# Fitting a three-helix minibinder to ribosomal protein uL5

How does a bundle of helices hold on to a surface that is only partly greasy? The site studied here, on large ribosomal subunit protein uL5 from Albidiferax ferrireducens, mixes hydrophobic side chains with polar strands, charged loops and exposed backbone. A binder has to cover the oily parts while compensating the polar groups it strips of water.

The target sequence: MARLQQHFREKLAPELMAKFGYTSPMQVPRLTKITLNMGVSEAVADKKVMDHAVSDLGKIAGQKPVVTMSKKAIAGFKIRENQAIGCMVTLRGVQMFEFLDRFVTVALPRVRDFRGISGRAFDGRGNYNIGVKEQIIFPEIEYDKVDALRGLNISITTTAKTDEECKALLTGFRFPFKN

The starting design, a 71-residue minibinder: SEFEEALEDFKDLYEELKERLGDNPEYSSFIRNMEYYLEEFSKKTEEEMTDEDWSQFKNQGMIMLIVIEQN

A model of the two together, with the target as the first chain:
Amino acid sequence: MARLQQHFREKLAPELMAKFGYTSPMQVPRLTKITLNMGVSEAVADKKVMDHAVSDLGKIAGQKPVVTMSKKAIAGFKIRENQAIGCMVTLRGVQMFEFLDRFVTVALPRVRDFRGISGRAFDGRGNYNIGVKEQIIFPEIEYDKVDALRGLNISITTTAKTDEECKALLTGFRFPFKN
Amino acid sequence: SEFEEALEDFKDLYEELKERLGDNPEYSSFIRNMEYYLEEFSKKTEEEMTDEDWSQFKNQGMIMLIVIEQN
Repeated sequence: MARLQQHFREKLAPELMAKFGYTSPMQVPRLTKITLNMGVSEAVADKKVMDHAVSDLGKIAGQKPVVTMSKKAIAGFKIRENQAIGCMVTLRGVQMFEFLDRFVTVALPRVRDFRGISGRAFDGRGNYNIGVKEQIIFPEIEYDKVDALRGLNISITTTAKTDEECKALLTGFRFPFKN
Repeated sequence: SEFEEALEDFKDLYEELKERLGDNPEYSSFIRNMEYYLEEFSKKTEEEMTDEDWSQFKNQGMIMLIVIEQN
């Protein structure tokens, strides 16, 4: 069992149950999945860039990414139909908690001029989305071996019904919210 | 201009994203984040766009298209 998964079961879930006055353990908000999504605009001009992006994301996730293909052309981005435009991976279970641990403990402190993540990026629906500008913040990525800096979006899906519940859940996993 | 065309396409994607997923709680935070990028890049002129700005802008547009096409 992953460290944060055990932490959630043994400590965080009881704390959340007491904090929000839940009458059933089923009401306690929990993580459902984490989706990592990487847009790779450079792959339009240089197909090998996608191979590097897939390699980077696979190392970060610990799981093989899927290359995403456009279904339609977008003139402003110079995208054609059936063109590789990005890659993604969905993490669940043990792999999700292992990623979360590395992200919060190692990657986030490496962000340049890091002052915390926004507590206002919530949407009223209990999910959270954060962008990372540079993949090199992750310990799995060797800075001197990367071909280019590239970012990714991290979407955290939960069963929380409110931003207050989602923020409490993520705070319990030691997300460094600013304020 | 090239920037204005890209910005209009980004806006069109954002409106499509809201139409398809606006009522889906799973994507509410993602939609808010795309709105933030649309607002921030709409404040810029073509001359203010750095290479890093262009890369971020295009990559977010591609992520938005990915999400739209999966749903």

Every structure and binding effect described here is a computer prediction, not a measurement. Each variant is built on, and compared with, the best design up to that point, called the parent sequence. Mutations always refer to the binder.

## Helices 2 and 3 on the target's strands

Predicted affinity for the p.Glu26Trp/p.Phe30Ile/p.Met62Val variant drops sharply. In helix 2, tryptophan still touches target Thr157 but gives up glutamate's salt bridge to target Lys33, while position 30 stays marginal. In helix 3, valine keeps methionine's contacts with target Ser41 and Ile85 but falls short of Ile79. Both the lost charge pair and the shorter reach may contribute.

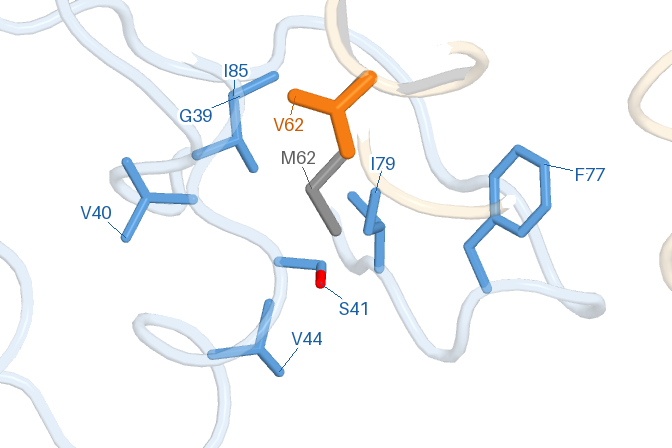
p.Met62Val near target Ser41, Ile79 and Ile85, with the old side chain in gray, the new one in orange and target residues in blue. Only one of the repeated predictions is pictured each time, with dashes for its possible hydrogen bonds; the discussion ignores those that don't recur across predictions.

The combination p.Phe30Tyr/p.Ser55His/p.Asn59Tyr is likely a setback. The binder's Asn59 hydrogen-bonds to target Ser41 and the backbone of Gly39, whereas tyrosine turns toward target Gly151, Leu152 and Asn153. Histidine also drops serine's bond to target Glu42. Binder Tyr30 settles against target Asn129, but the new contacts apparently fail to replace the old polar network.

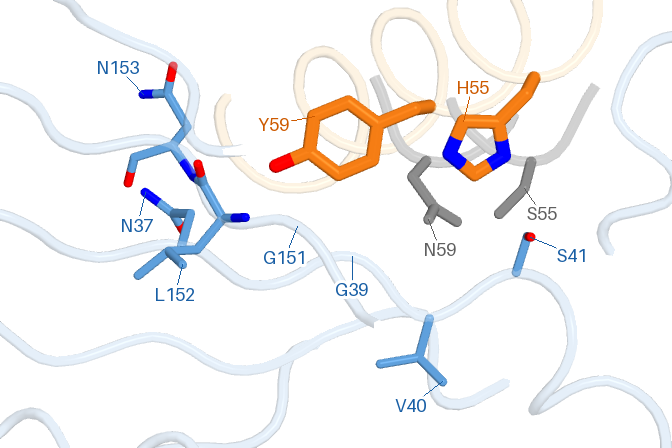
p.Asn59Tyr and p.Ser55His, with target Gly39, Ser41, Leu152 and Asn153.

## The end of helix 3 and the lysine loop

For p.Glu52Gln/p.Gln60Ile/p.Glu69Arg, the computed verdict is neutral for binding. Arginine rests against target Thr68 and Lys71 without glutamate's hydrogen bonds to the backbone of Lys71 and Lys72. Isoleucine abandons glutamine's bond to target Asn153, and position 52 contributes little either way. Added packing by binder Leu13 and Phe30 may offset the losses.

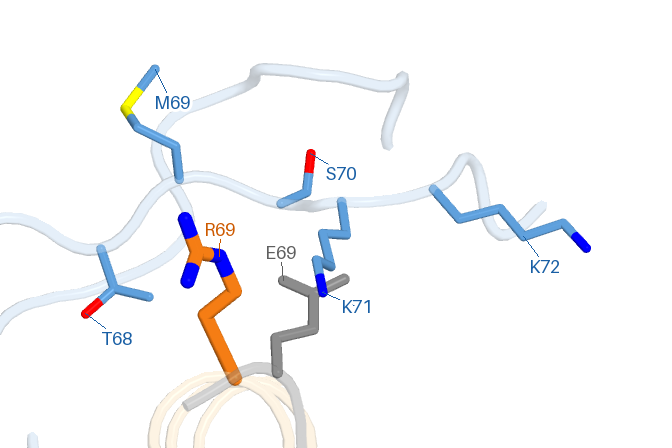
p.Glu69Arg beside target Thr68, Lys71 and Lys72.

Set against the parent sequence, p.Gln60Thr/p.Glu69Gln outperforms it in the predictions and takes its place. Binder Gln69 hydrogen-bonds to the backbone of target Met69 and Lys71. An amide can both donate and accept hydrogen bonds, which plausibly suits exposed backbone better than a carboxylate does. Threonine makes no lasting contact, so the bond from position 60 to target Asn153 looks dispensable.

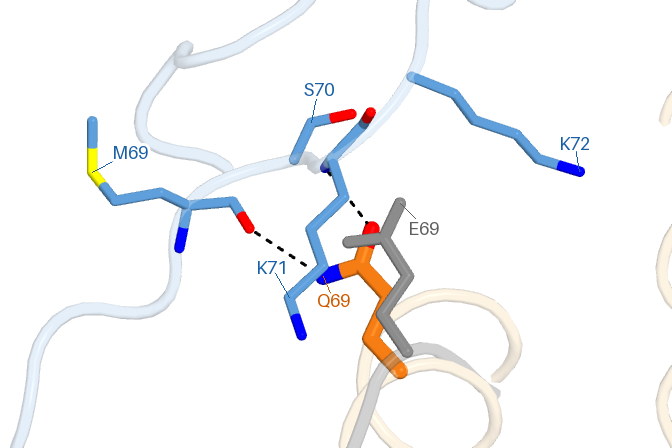
p.Glu69Gln with target Met69, Ser70, Lys71 and Lys72.

## Across the sheet and its flanking loops

With p.Arg32Leu/p.Asn33Gln/p.Asn59Lys, modelled binding is much weaker than the parent's. Leucine loses arginine's hydrogen bond to the backbone of target Phe122, and glutamine keeps asparagine's bond to the side chain of target Asn129 but not its backbone. Lysine gains a salt bridge to target Glu42 at the expense of bonds to Gly39 and Ser41. An exposed charge pair may be poor compensation for so much backbone bonding.

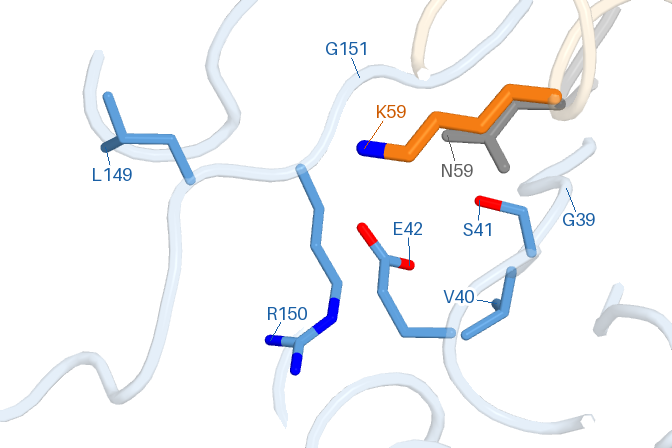
p.Asn59Lys near target Gly39, Ser41 and Glu42.

Predicted affinity for p.Glu26Tyr/p.Tyr37Met/p.Gln69Asn falls steeply. An aromatic ring at position 26 again removes the salt bridge to target Lys33, and this time the Thr157 contact too. Asparagine, one carbon shorter than glutamine, loses the side-chain bonds to the backbone of target Met69 and Lys71. Position 37 has no persistent target contact in either form, so the other two mutations are the likelier causes.

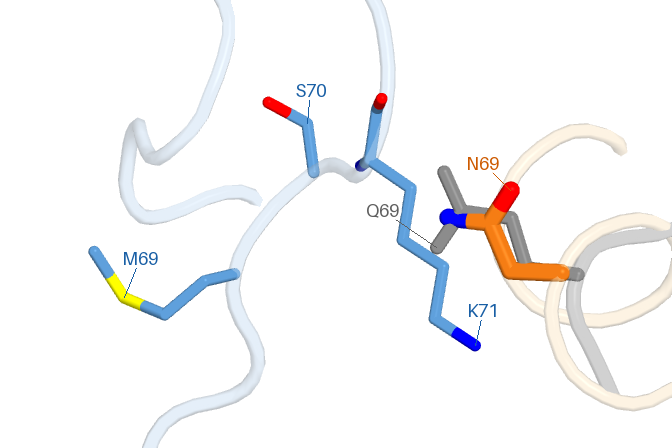
p.Gln69Asn with target Met69, Ser70 and Lys71, the old binder superimposed on the new pose.

The set p.Ser29Ala/p.Asn59Asp/p.Ile66Met is likely an improvement, and it becomes the parent sequence. Methionine keeps isoleucine's contacts with target Asn37, Thr68 and Ile85 and extends along the strand over Gly86, Cys87 and Met88. A long, flexible side chain seems well matched to this surface. Aspartate preserves the bonds to target Ser41, and alanine sits against target Tyr128 as serine did. Methionine makes the most visible change, though its effect is not isolated.

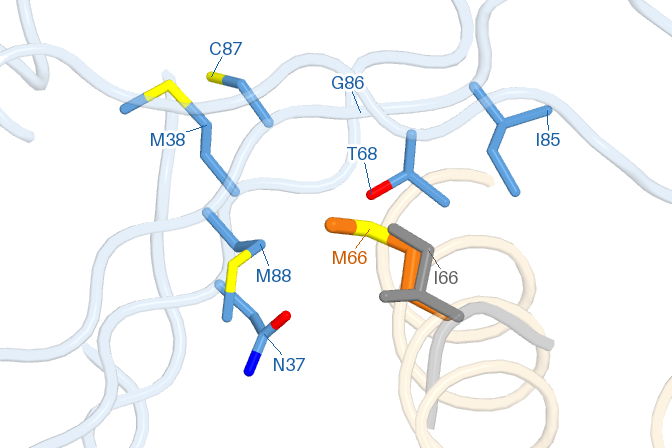
p.Ile66Met with target Asn37, Thr68 and Ile85 through Met88.

For p.Glu5Ala/p.Ala29Arg/p.Met66Leu, the computed verdict is strongly destabilizing for binding. Branched leucine retreats from target Asn37, Cys87 and Met88, and alanine in helix 1 loses glutamate's contact with target Gly76. Arginine adds contacts with target Ala121, Phe122 and Asn129, but these do not rescue the variant, and its bulk may be awkward where alanine sat.

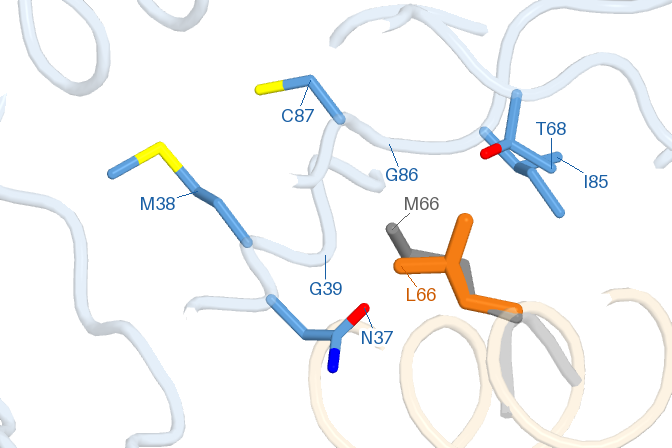
p.Met66Leu with target Asn37, Thr68, Ile85, Gly86 and Cys87.

## Helix 1 and the Phe77 patch, alongside the sheet

In the predictions, p.Asp9Tyr/p.Ala29Ser underperforms the parent sequence by a wide margin. Tyrosine still touches target Ile74 but loses aspartate's hydrogen bond to the backbone of Gly76, and binder Glu5, Ala6 and Leu13 shed contacts nearby. Serine bonds to target Asn129 and was present in earlier parents, so suspicion falls mainly on the ring disturbing helix 1.

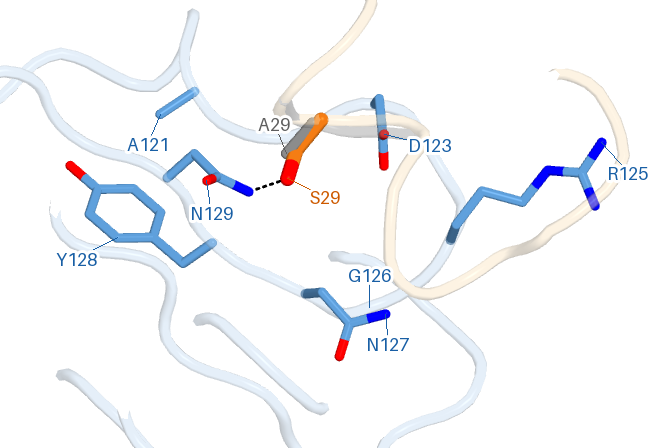
p.Ala29Ser near target Asp123, Tyr128 and Asn129.

Modelled binding of p.Leu13Met/p.Gln70Ala is on par with the parent's. Methionine covers target Ile74 and Phe77 just as leucine does, one hydrophobic side chain standing in for another. Alanine drops glutamine's hydrogen bond to target Asn37, which suggests that this bond, at the tip of helix 3, is worth little. The parent stays.

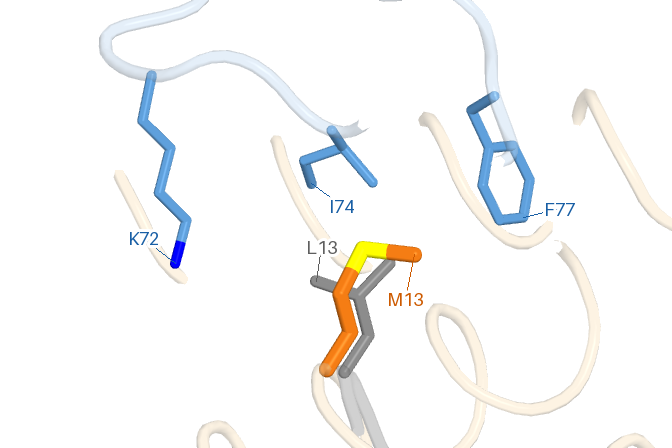
p.Leu13Met with target Lys72, Ile74 and Phe77.

Predicted affinity for p.Glu16Leu/p.Ala29Leu/p.Met66Tyr goes down sharply. Leucine at position 16 removes a salt bridge to target Lys72. Rigid tyrosine touches target Thr68 and Met88 but forfeits methionine's contacts with Asn37 and the Ile85 to Cys87 stretch. Leucine at position 29 adds packing against target Ala121 and Asn129, evidently too little to make up the difference.

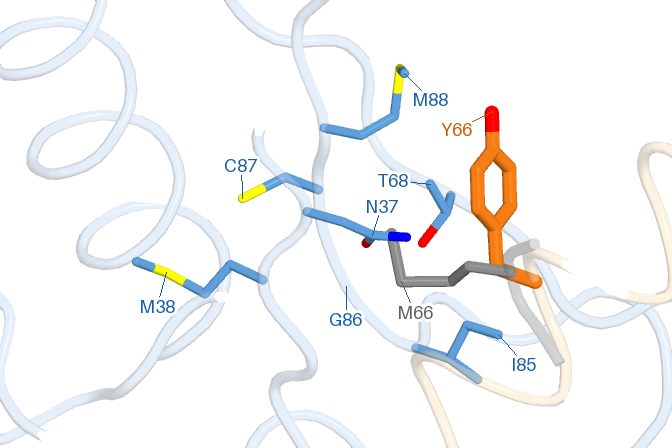
p.Met66Tyr with target Thr68, Ile85, Cys87 and Met88.

The variant p.Asp9Ala/p.Met66Ile/p.Gln69Asn is likely a setback. Alanine touches target Gly76 and Phe77 but cannot make aspartate's hydrogen bond. Isoleucine loses target Asn37, Cys87 and Met88. Asparagine does reach the backbone of target Met69 here, but loses Ser70 and the side-chain bond to Lys71. Each replacement has less reach, and the cost may be shared.

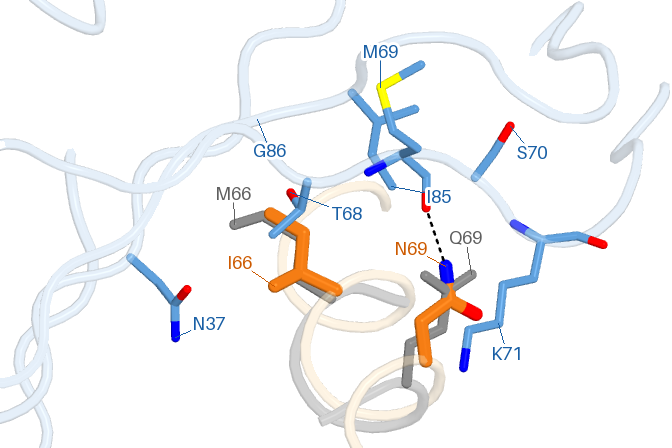
p.Met66Ile and p.Gln69Asn with target Thr68 through Lys71, Ile85 and Gly86.

For p.Glu52Gln/p.Asp59Glu/p.Val67Glu, the computed verdict is destabilizing for binding. Glutamate at position 59 keeps aspartate's charge but bonds to the backbone of target Gly151 instead of to Ser41, suggesting that length matters here. Binder Glu67 gains a bond to target Asn37 as binder Met66 and Gln70 lose their contacts with it. Position 52 remains peripheral.

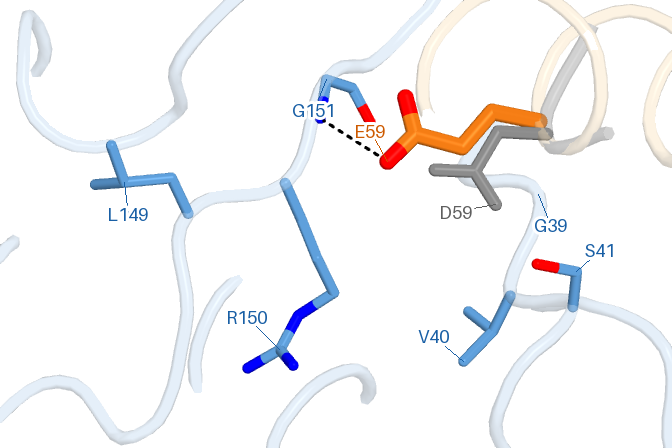
p.Asp59Glu near target Gly39, Ser41 and Gly151.

Compared with the parent sequence, p.Phe10Leu/p.Leu13Glu is predicted to underperform. Binder Leu10 keeps phenylalanine's contact with target Phe77, but binder Glu13 lets go of that ring. It forms a salt bridge to target Lys72, while binder Glu16 loses its own. The likely problem is a charge placed beside a hydrophobic patch with no net gain in pairing.

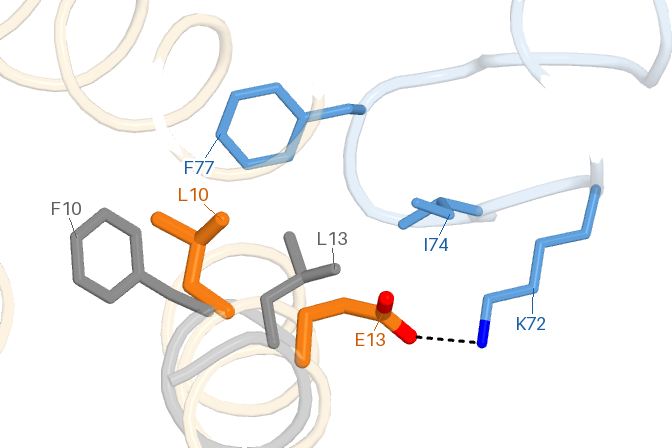
p.Leu13Glu and p.Phe10Leu with target Lys72, Ile74 and Phe77.

## Around the rim of the interface

With p.Glu52Val/p.Leu65Met/p.Gln70Arg, modelled binding is about as strong as the parent's. Methionine stays on target Ile85 and exchanges leucine's contact with Lys72 for Ile74 and Ile79. Arginine trades glutamine's bond to target Asn37 for packing against Met88, and valine stays clear of the target. These look like even swaps, and none is kept.

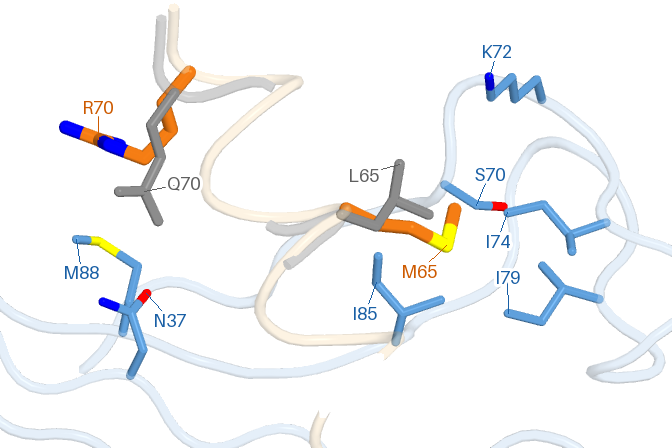
p.Leu65Met and p.Gln70Arg with target Asn37, Ile74, Ile79, Ile85 and Met88.

Predicted affinity for p.Lys58Met/p.Asp59Asn/p.Gln70Glu stays about the same. Asparagine bonds to target Ser41 much as aspartate does and adds the backbone of Gly39, so shape seems to matter more than charge at position 59. Methionine keeps lysine's contact with target Phe77 but not Ser41. Glutamate loses the bond to target Asn37, again without an evident penalty.

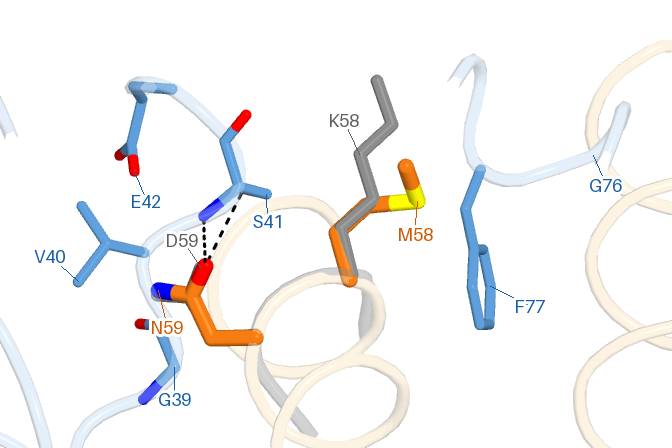
p.Asp59Asn and p.Lys58Met with target Gly39, Ser41 and Phe77.

The combination p.Phe10Leu/p.Asn33Thr/p.Gln70Arg is likely an improvement, and it is carried forward. Arginine now both hydrogen-bonds to target Asn37 and lies against Met88. Leucine holds on to target Phe77, which binder Asp9 and Met62 also reach, perhaps because the smaller side chain makes room. Threonine bonds to the side chain of target Asn129, though not its backbone. No mutation can take sole credit.

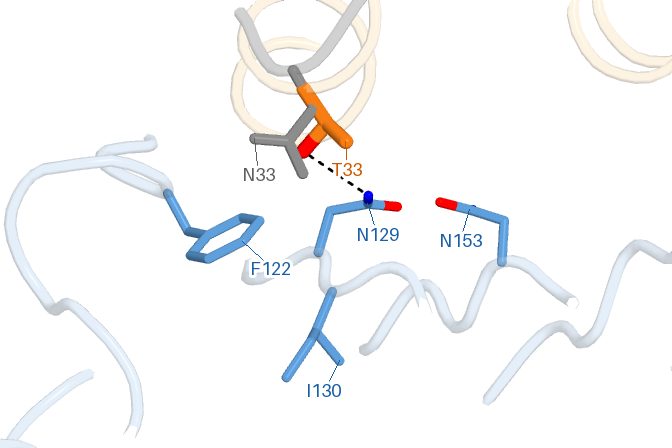
p.Asn33Thr with target Phe122, Asn129 and Asn153.

For p.Leu10Phe/p.Leu13Thr/p.Lys58Asn, the computed verdict is neutral for binding, so the parent stays. Phenylalanine contacts target Phe77 as leucine does. Threonine only grazes target Ile74 and Phe77, and asparagine largely withdraws from Ser41 and Phe77. The contacts do not readily explain why this thinner packing is tolerated.

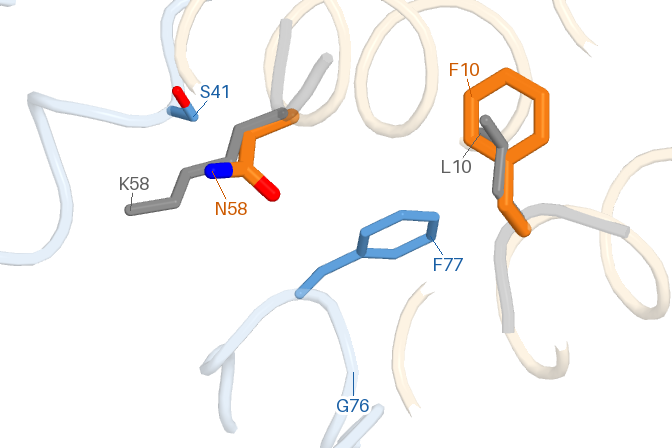
p.Lys58Asn and p.Leu10Phe with target Ser41, Gly76 and Phe77.

## The assembled interface

The best design overall is predicted to bind far better than the starting one, with a confidently modelled interface. It carries p.Phe10Leu/p.Ser29Ala/p.Asn33Thr/p.Asn59Asp/p.Gln60Thr/p.Ile66Met/p.Glu69Gln/p.Gln70Arg.

Its sequence: SEFEEALEDLKDLYEELKERLGDNPEYSAFIRTMEYYLEEFSKKTEEEMTDEDWSQFKDTGMIMLMVIQRN

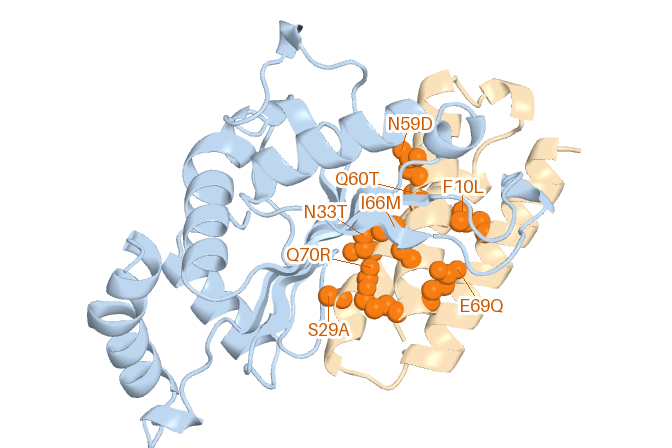
The whole final complex, with the target in pale blue, the binder in pale orange and side chains that differ from the start as orange spheres.

## What this target asks of a binder

Because mutations arrive in groups, these preferences are inferences. The predictions favor flexible hydrophobic side chains in helix 3: binder Met62 reaching target Ile79 and Ile85, and binder Met66 lying along target Ile85 to Met88. Variants with branched or aromatic replacements for these methionines fare worse. In helix 1, leucine or phenylalanine at position 10 covers target Phe77, and position 13 accepts several uncharged residues.

Around that core, the predictions favor polar side chains of the right length: aspartate or asparagine at binder position 59 for target Ser41, glutamine at 69 for the backbone of target Met69 and Lys71, and aspartate at 9 for the backbone of target Gly76. They also favor keeping binder Glu16 and Glu26 paired with target Lys72 and Lys33, and a small residue at position 29. Binder positions 52, 58, 60 and 70 appear more forgiving, with arginine at 70 able to engage both target Asn37 and Met88.

The changes to avoid, on this computed evidence, are longer side chains at binder position 59, asparagine at 69, glutamate at 13, and aromatic rings that displace the polar contacts at 9 and 26.